Nanobody variants against a bacterial Killer protein

The target is Killer protein, a small protein from bacteria, and the binder is a nanobody. The site is made mainly of helices, with neighbouring loops and a short stretch of strand, and it mixes basic, acidic and hydrophobic side chains.

Target sequence: MIKSFRHKGLRVFFETSSTRGINAAHAPRLKRQLFALDEAKIPTDMDIPGYHLHELKGDLAGHWSIRVSGNWRMTFRFDGEDAELIDYQDYH

Starting nanobody: QVQLQESGGGLVQPGGSLRLSCAASGFTFSNELMYWVRQAPEKGLEWVSTIIRSGKRKYYKESVKGRFTVSRDNAKNTLYLQMNSLKPEDAAQYYCATVLLISPYEDKEYRGQGTQVTVSS

Backbone model:
Amino acid sequence: MIKSFRHKGLRVFFETSSTRGINAAHAPRLKRQLFALDEAKIPTDMDIPGYHLHELKGDLAGHWSIRVSGNWRMTFRFDGEDAELIDYQDYH
Amino acid sequence: QVQLQESGGGLVQPGGSLRLSCAASGFTFSNELMYWVRQAPEKGLEWVSTIIRSGKRKYYKESVKGRFTVSRDNAKNTLYLQMNSLKPEDAAQYYCATVLLISPYEDKEYRGQGTQVTVSS
């Protein structure tokens, strides 16, 4: 279950479907990914074809990444069965 | 081939009730989130409700909370919207929808043809 976001525009999109704080072209992808993440209980539940799930290292050790589009990624961590600190960034 | 067919629309008076149904085929229904959107004349599409694949969590636009209930029957590949205490502002074409991954890099939204809900005295 999603418990918290780092990205404010993504949180508003998850809660209200407003695209004002995200790239509107990503909206179908983000919707599918966010609700899959909300239902996920462990990080590997996000190992879905096309998402390219991988674990991050360094300052984000323990966080996971999935591909939104191009260089854009959604990142998150798990605390028990809950997803937290959901973020969404262009990783050039 | 993906198909979504809505039914159950009609004319009701304010305060009345309708139950919409959406029959789905051409994809694994039980693996996908489902949602309802609506469109009134001269307005864009407006999100109404979302239900996760298990049916255990449900999300609603603020203006319909307490009046509308989304549900699904994964054994029958069917999505439902129970609409109670209908108001004139609820009058719209109602669509069921999903988003499917059609390639490694592309998600596509699918919607049915819709069912009309009309609220008038």

All structures and effects here come from a structure prediction model and its scoring of the interface, not from measurement. Residues are numbered sequentially along each chain, not by an antibody scheme. Each variant is compared with the reference, meaning the best design so far, and a substitution is carried forward only if its variant becomes the reference.

We begin with S54D in CDR2, where the serine hydrogen-bonds to target E39 through both backbone and side chain. The variant scores far below the starting design and cannot be placed on the target with confidence. Probably the trouble is that a hydroxyl able to donate to a carboxylate has become a second carboxylate, which repels it.

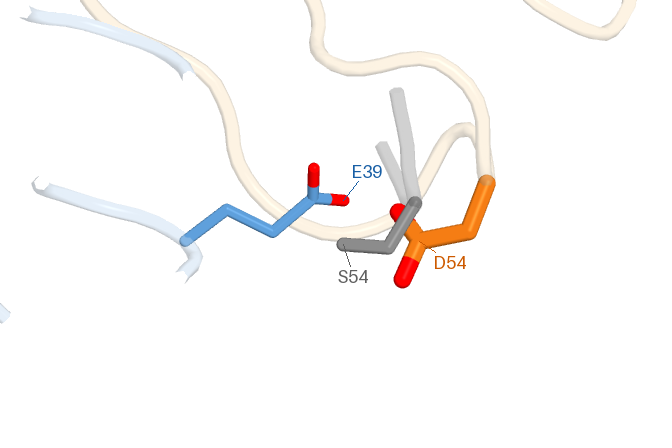
S54D beside target E39, with the old side chain in gray, the new one in orange and the target in blue. These views use one predicted model apiece and draw its polar contacts as dashes; only those that persist from model to model count as bonds in the text.

L33E changes a CDR1 leucine that lies against target K31 and F35. Predicted binding is much weaker, and no reliable arrangement of the complex emerges. A glutamate might seem a fair partner for the lysine, but it is likely a poor replacement for hydrocarbon against a phenylalanine ring.

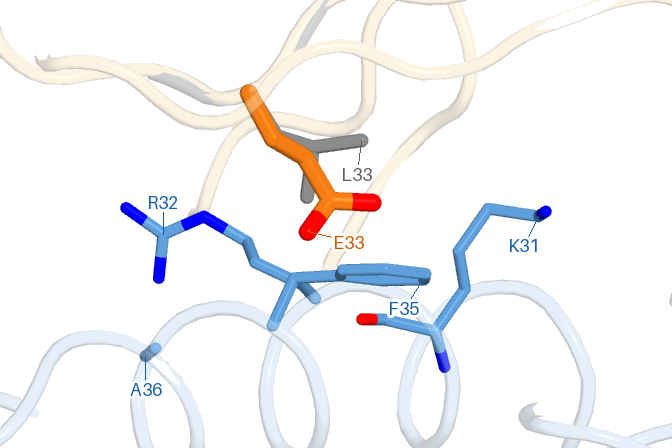
L33E laid onto the reference pose, with target K31, R32, F35 and A36.

In CDR3, P104A replaces a proline that only grazes target R29 and G50. This is predicted to be harmless, without displacing the reference. Alanine grazes the same pair, while elsewhere binder I52 gains packing with target F35 and binder R57 loses packing with target D38. The proline ring itself seems dispensable.

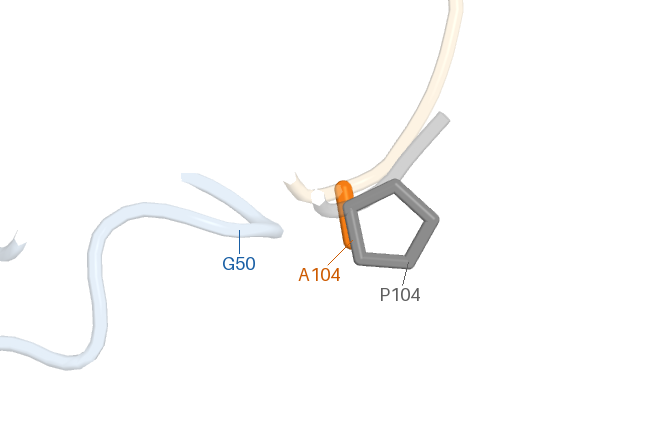
P104A next to target G50.

R57K alters a CDR2 arginine that rests on target M1 and D38, forming a salt bridge with D38 and a hydrogen bond to its backbone. The substitution is predicted to be very harmful, leaving the nanobody's position uncertain. Positive charge alone appears insufficient: the broad guanidinium group can engage side chain and backbone together, which is harder for lysine's single amine.

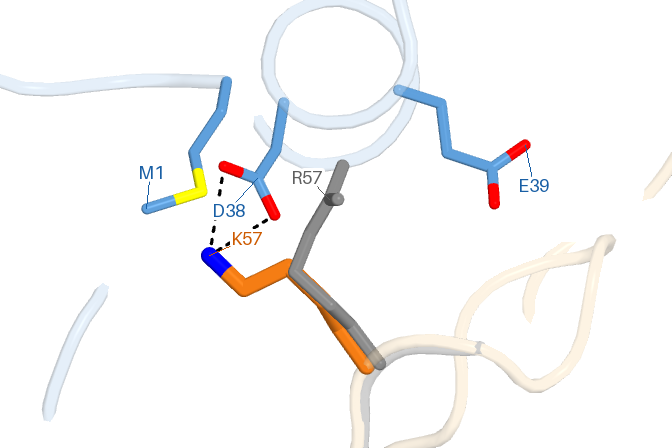
R57K with target M1, D38 and E39.

V99F changes a CDR3 valine that sits against target P28 and R32 and hydrogen-bonds to R32 through its own backbone. The variant falls far below the reference. There is no trustworthy pose to inspect, but a phenyl ring is plausibly too large for the space the valine fills.

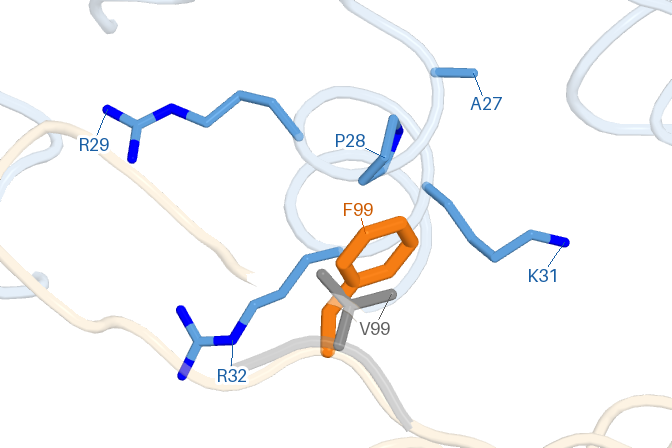
V99F laid onto the reference pose, with target A27, P28, R29, K31 and R32.

L33I swaps the leucine on target K31 and F35 for its isomer. It scores about level with the reference, so leucine stays. Isoleucine keeps both contacts, which suggests that an aliphatic side chain of this size matters more than where it branches.

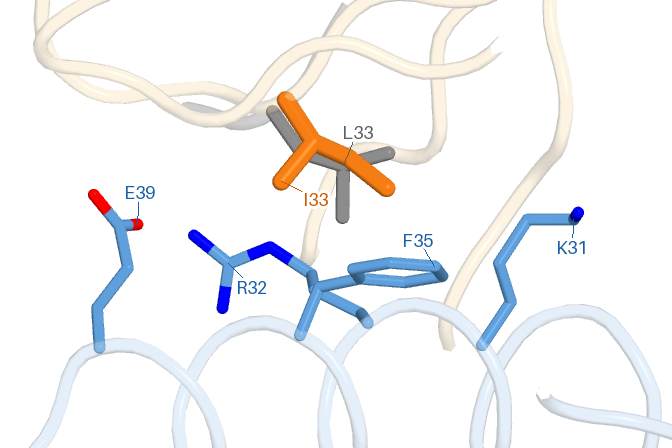
L33I among target K31, R32, F35 and E39.

With Y59E, the residue replaced is a CDR2 tyrosine that leans on target F14 and F35 and hydrogen-bonds to D38. Predicted binding becomes far weaker, with no dependable placement. Glutamate presumably fails in both roles, offering no ring to the phenylalanines and a like charge to the aspartate.

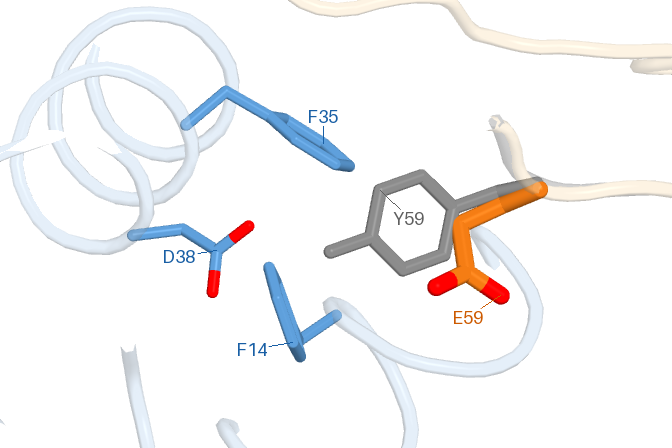
Y59E laid onto the reference pose, with target F14, F35 and D38.

P104D returns to the proline that brushes target R29 and G50. This variant scores far above the reference and takes its place. The backbone of D104 now hydrogen-bonds to target R29, although target E39 loses its salt bridge with binder R53 and its bond to the backbone of binder S54. These contacts hardly explain so large a gain. Since alanine made no difference, the likely cause is the carboxylate, sitting near a basic part of the target, more than the removal of proline.

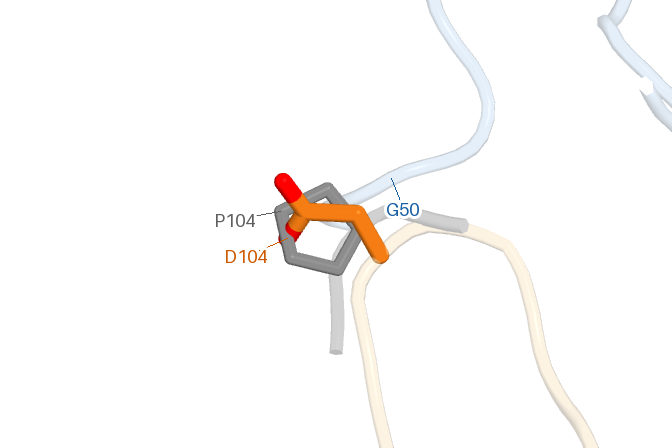
P104D next to target G50.

I52M changes a CDR2 isoleucine packed against target E39. The model predicts it to be very harmful and gives no confident docking. The lone contact does not explain this, though a compact, branched side chain may support the loop better than flexible methionine.

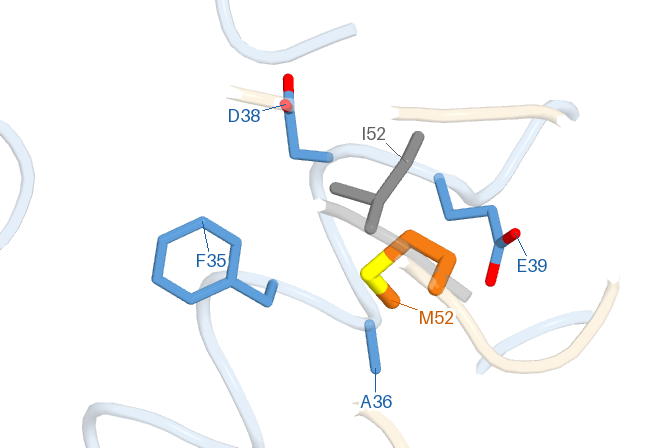
I52M with target F35, A36, D38 and E39.

Y105D replaces a CDR3 tyrosine that lies against target R67. Predicted binding is stronger, and P104D+Y105D becomes the reference. The aspartate makes a salt bridge to the same arginine, so a complementary charge seems to serve R67 better than an aromatic ring does.

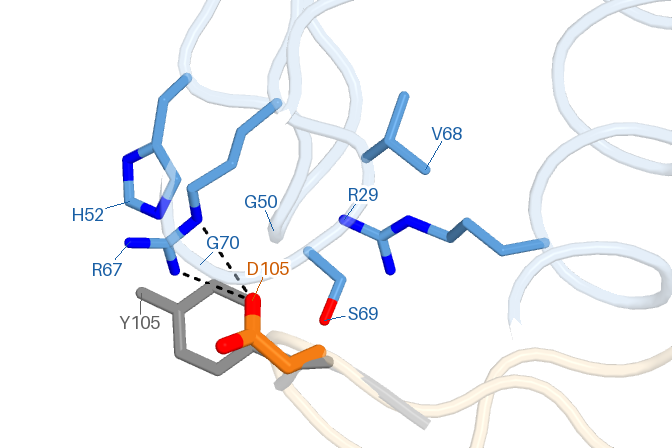
Y105D with target R29, G50, H52 and the stretch from R67 to G70.

S54D comes up again on this new background, where the serine is modelled with both backbone and side-chain hydrogen bonds to target E39. It scores below the reference. This time there is a pose to read: the aspartate sits close to E39, and binder L33 loses a contact with target R32. That supports the idea of repulsion between the two acids.

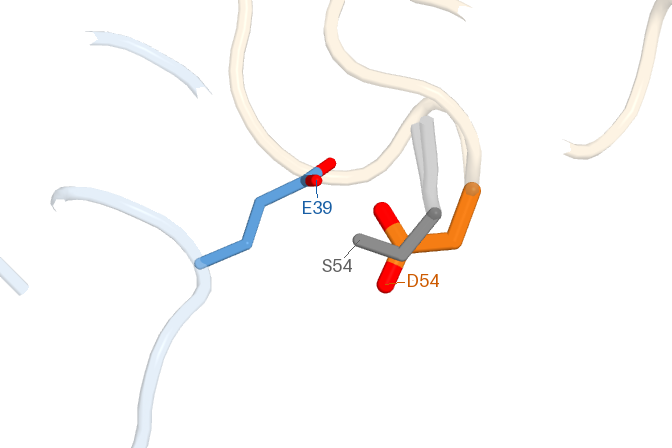
S54D beside target E39.

L33W puts tryptophan in place of the leucine, which in the current reference touches target K31, R32 and F35. Much weaker binding is predicted. The indole packs against target F35, A36 and E39 and hydrogen-bonds to E39, but binder W47 parts from target T16, binder Y59 parts from target F14, and binder S54 loses a hydrogen bond to E39. The large ring seems to make its own contacts at the expense of the surrounding fit.

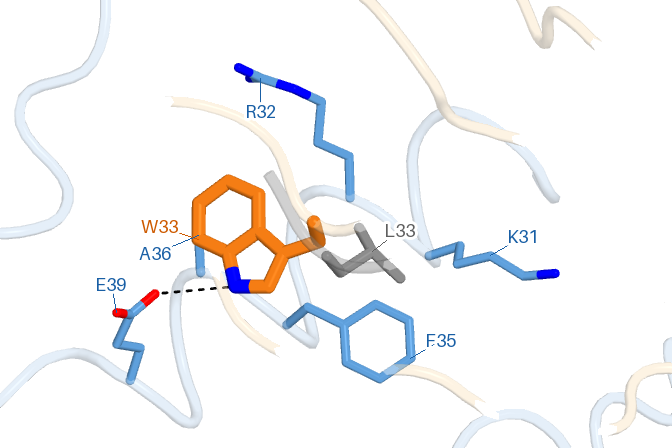
L33W among target K31, R32, F35, A36 and E39.

D104Y removes an aspartate that by now forms a salt bridge with target R67 and both touches and hydrogen-bonds to target H52, besides its backbone bond to R29. The substitution is predicted to be harmful. Tyrosine lies against target P49, G50 and H52 and keeps a hydrogen bond to H52, and new salt bridges join binder R57 to target E39 and binder D105 to target R29. Apparently these do not make up for the lost links from position 104 to the two arginines.

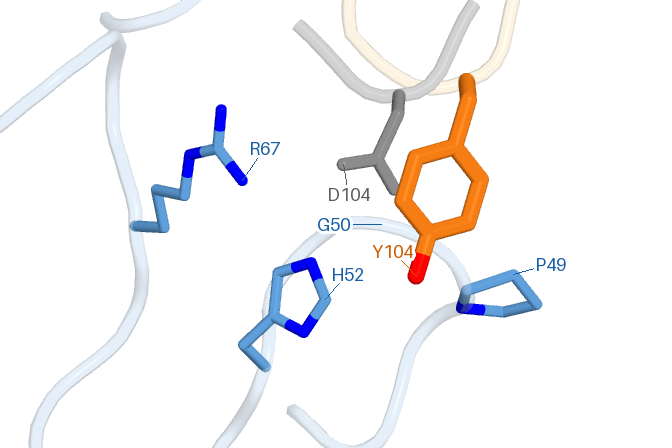
D104Y with target P49, G50, H52 and R67.

Next door, D105I replaces the other aspartate paired with target R67. The variant scores below the reference. Isoleucine only skims target R29 and R67, though binder L101 gains packing with target R32. With both tyrosine and isoleucine behind aspartate, charge looks more useful here than hydrophobic surface.

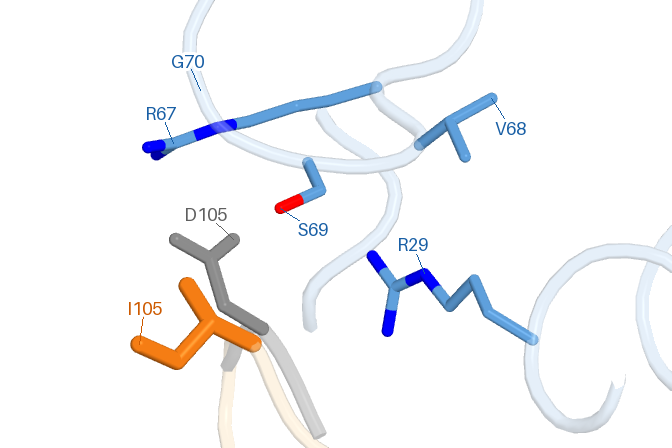
D105I with target R29, R67, V68, S69 and G70.

S54E puts glutamate in place of the serine that hydrogen-bonds to target E39. Predicted binding is far weaker. The glutamate finds no stable partner, and binder L33 comes away from target K31 and R32. A longer acid is no remedy, probably because it still cannot donate to E39 and needs more room than serine.

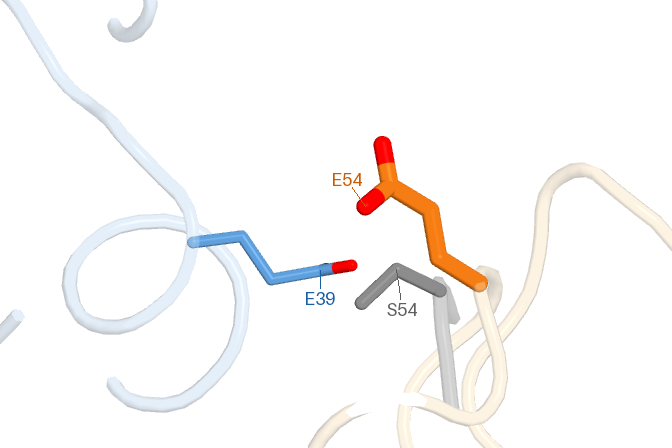
S54E beside target E39.

Y35R changes a CDR1 tyrosine that rests against target K31. It scores far below the reference, and the binding mode becomes uncertain. An aromatic ring is a good neighbour for lysine, whereas arginine would likely bring positive charge against an already basic stretch of helix.

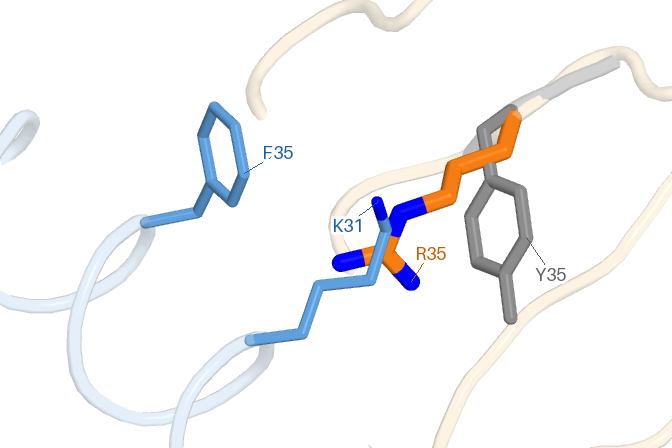
Y35R laid onto the reference pose, with target K31 and F35.

Also in CDR1, E32W replaces the glutamate that forms a salt bridge with target R32. This is predicted to be very harmful, and no convincing complex results. Tryptophan cannot keep the ion pair and adds bulk as well, and this one variant cannot separate the two effects.

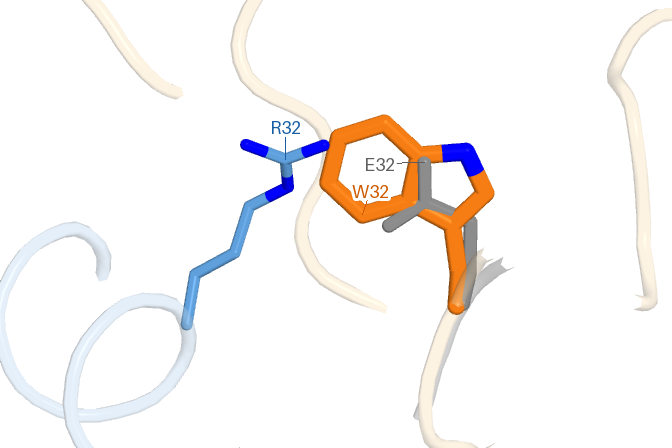
E32W laid onto the reference pose, with target R32.

L101Q changes a CDR3 leucine in only glancing contact with target R29, R32 and P49. Predicted binding is stronger, and the substitution joins the reference. Glutamine hydrogen-bonds to target R32 and to the backbone of target P49. Its amide can both accept and donate, which seems to suit polar groups that leucine could not engage.

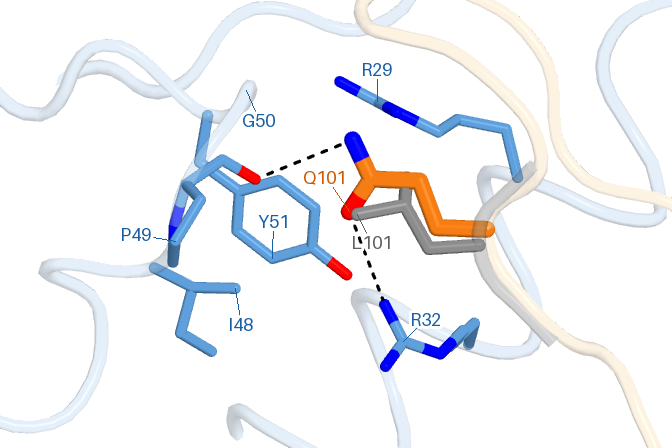
L101Q with target R29, R32 and the loop from I48 to Y51.

The best design overall is L101Q+P104D+Y105D, which scores far above the start and has a confidently predicted interface.

Final nanobody: QVQLQESGGGLVQPGGSLRLSCAASGFTFSNELMYWVRQAPEKGLEWVSTIIRSGKRKYYKESVKGRFTVSRDNAKNTLYLQMNSLKPEDAAQYYCATVLQISDDEDKEYRGQGTQVTVSS

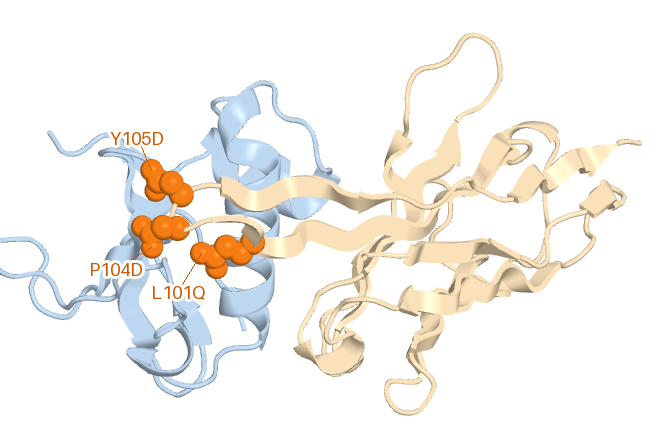
The whole final complex, with the target in pale blue, the binder in pale orange and the side chains of L101Q+P104D+Y105D as orange spheres.

The predictions favor a polar, acidic CDR3 facing the target's basic residues. Binder positions 104 and 105 do best as aspartates, both reaching target R67, with D104 also bonding to target R29 and H52. At 101 the preference is for glutamine, linking target R32 to the P49 backbone. Binder E32 is worth keeping opposite target R32. Binder D107 similarly pairs with target R29, though no variant tests it.

Around target P28, K31 and F35, the predictions favor closely sized packing: leucine or isoleucine at binder position 33, valine at 99, and tyrosines at 35 and 59. At the acidic target pair D38 and E39, they favor arginine at binder position 57, serine at 54 and isoleucine at 52, and even the conservative R57K and I52M are costly. The things to avoid are acids at binder positions 33, 54 and 59, arginine at 35, and large aromatic rings at 32, 33 and 99.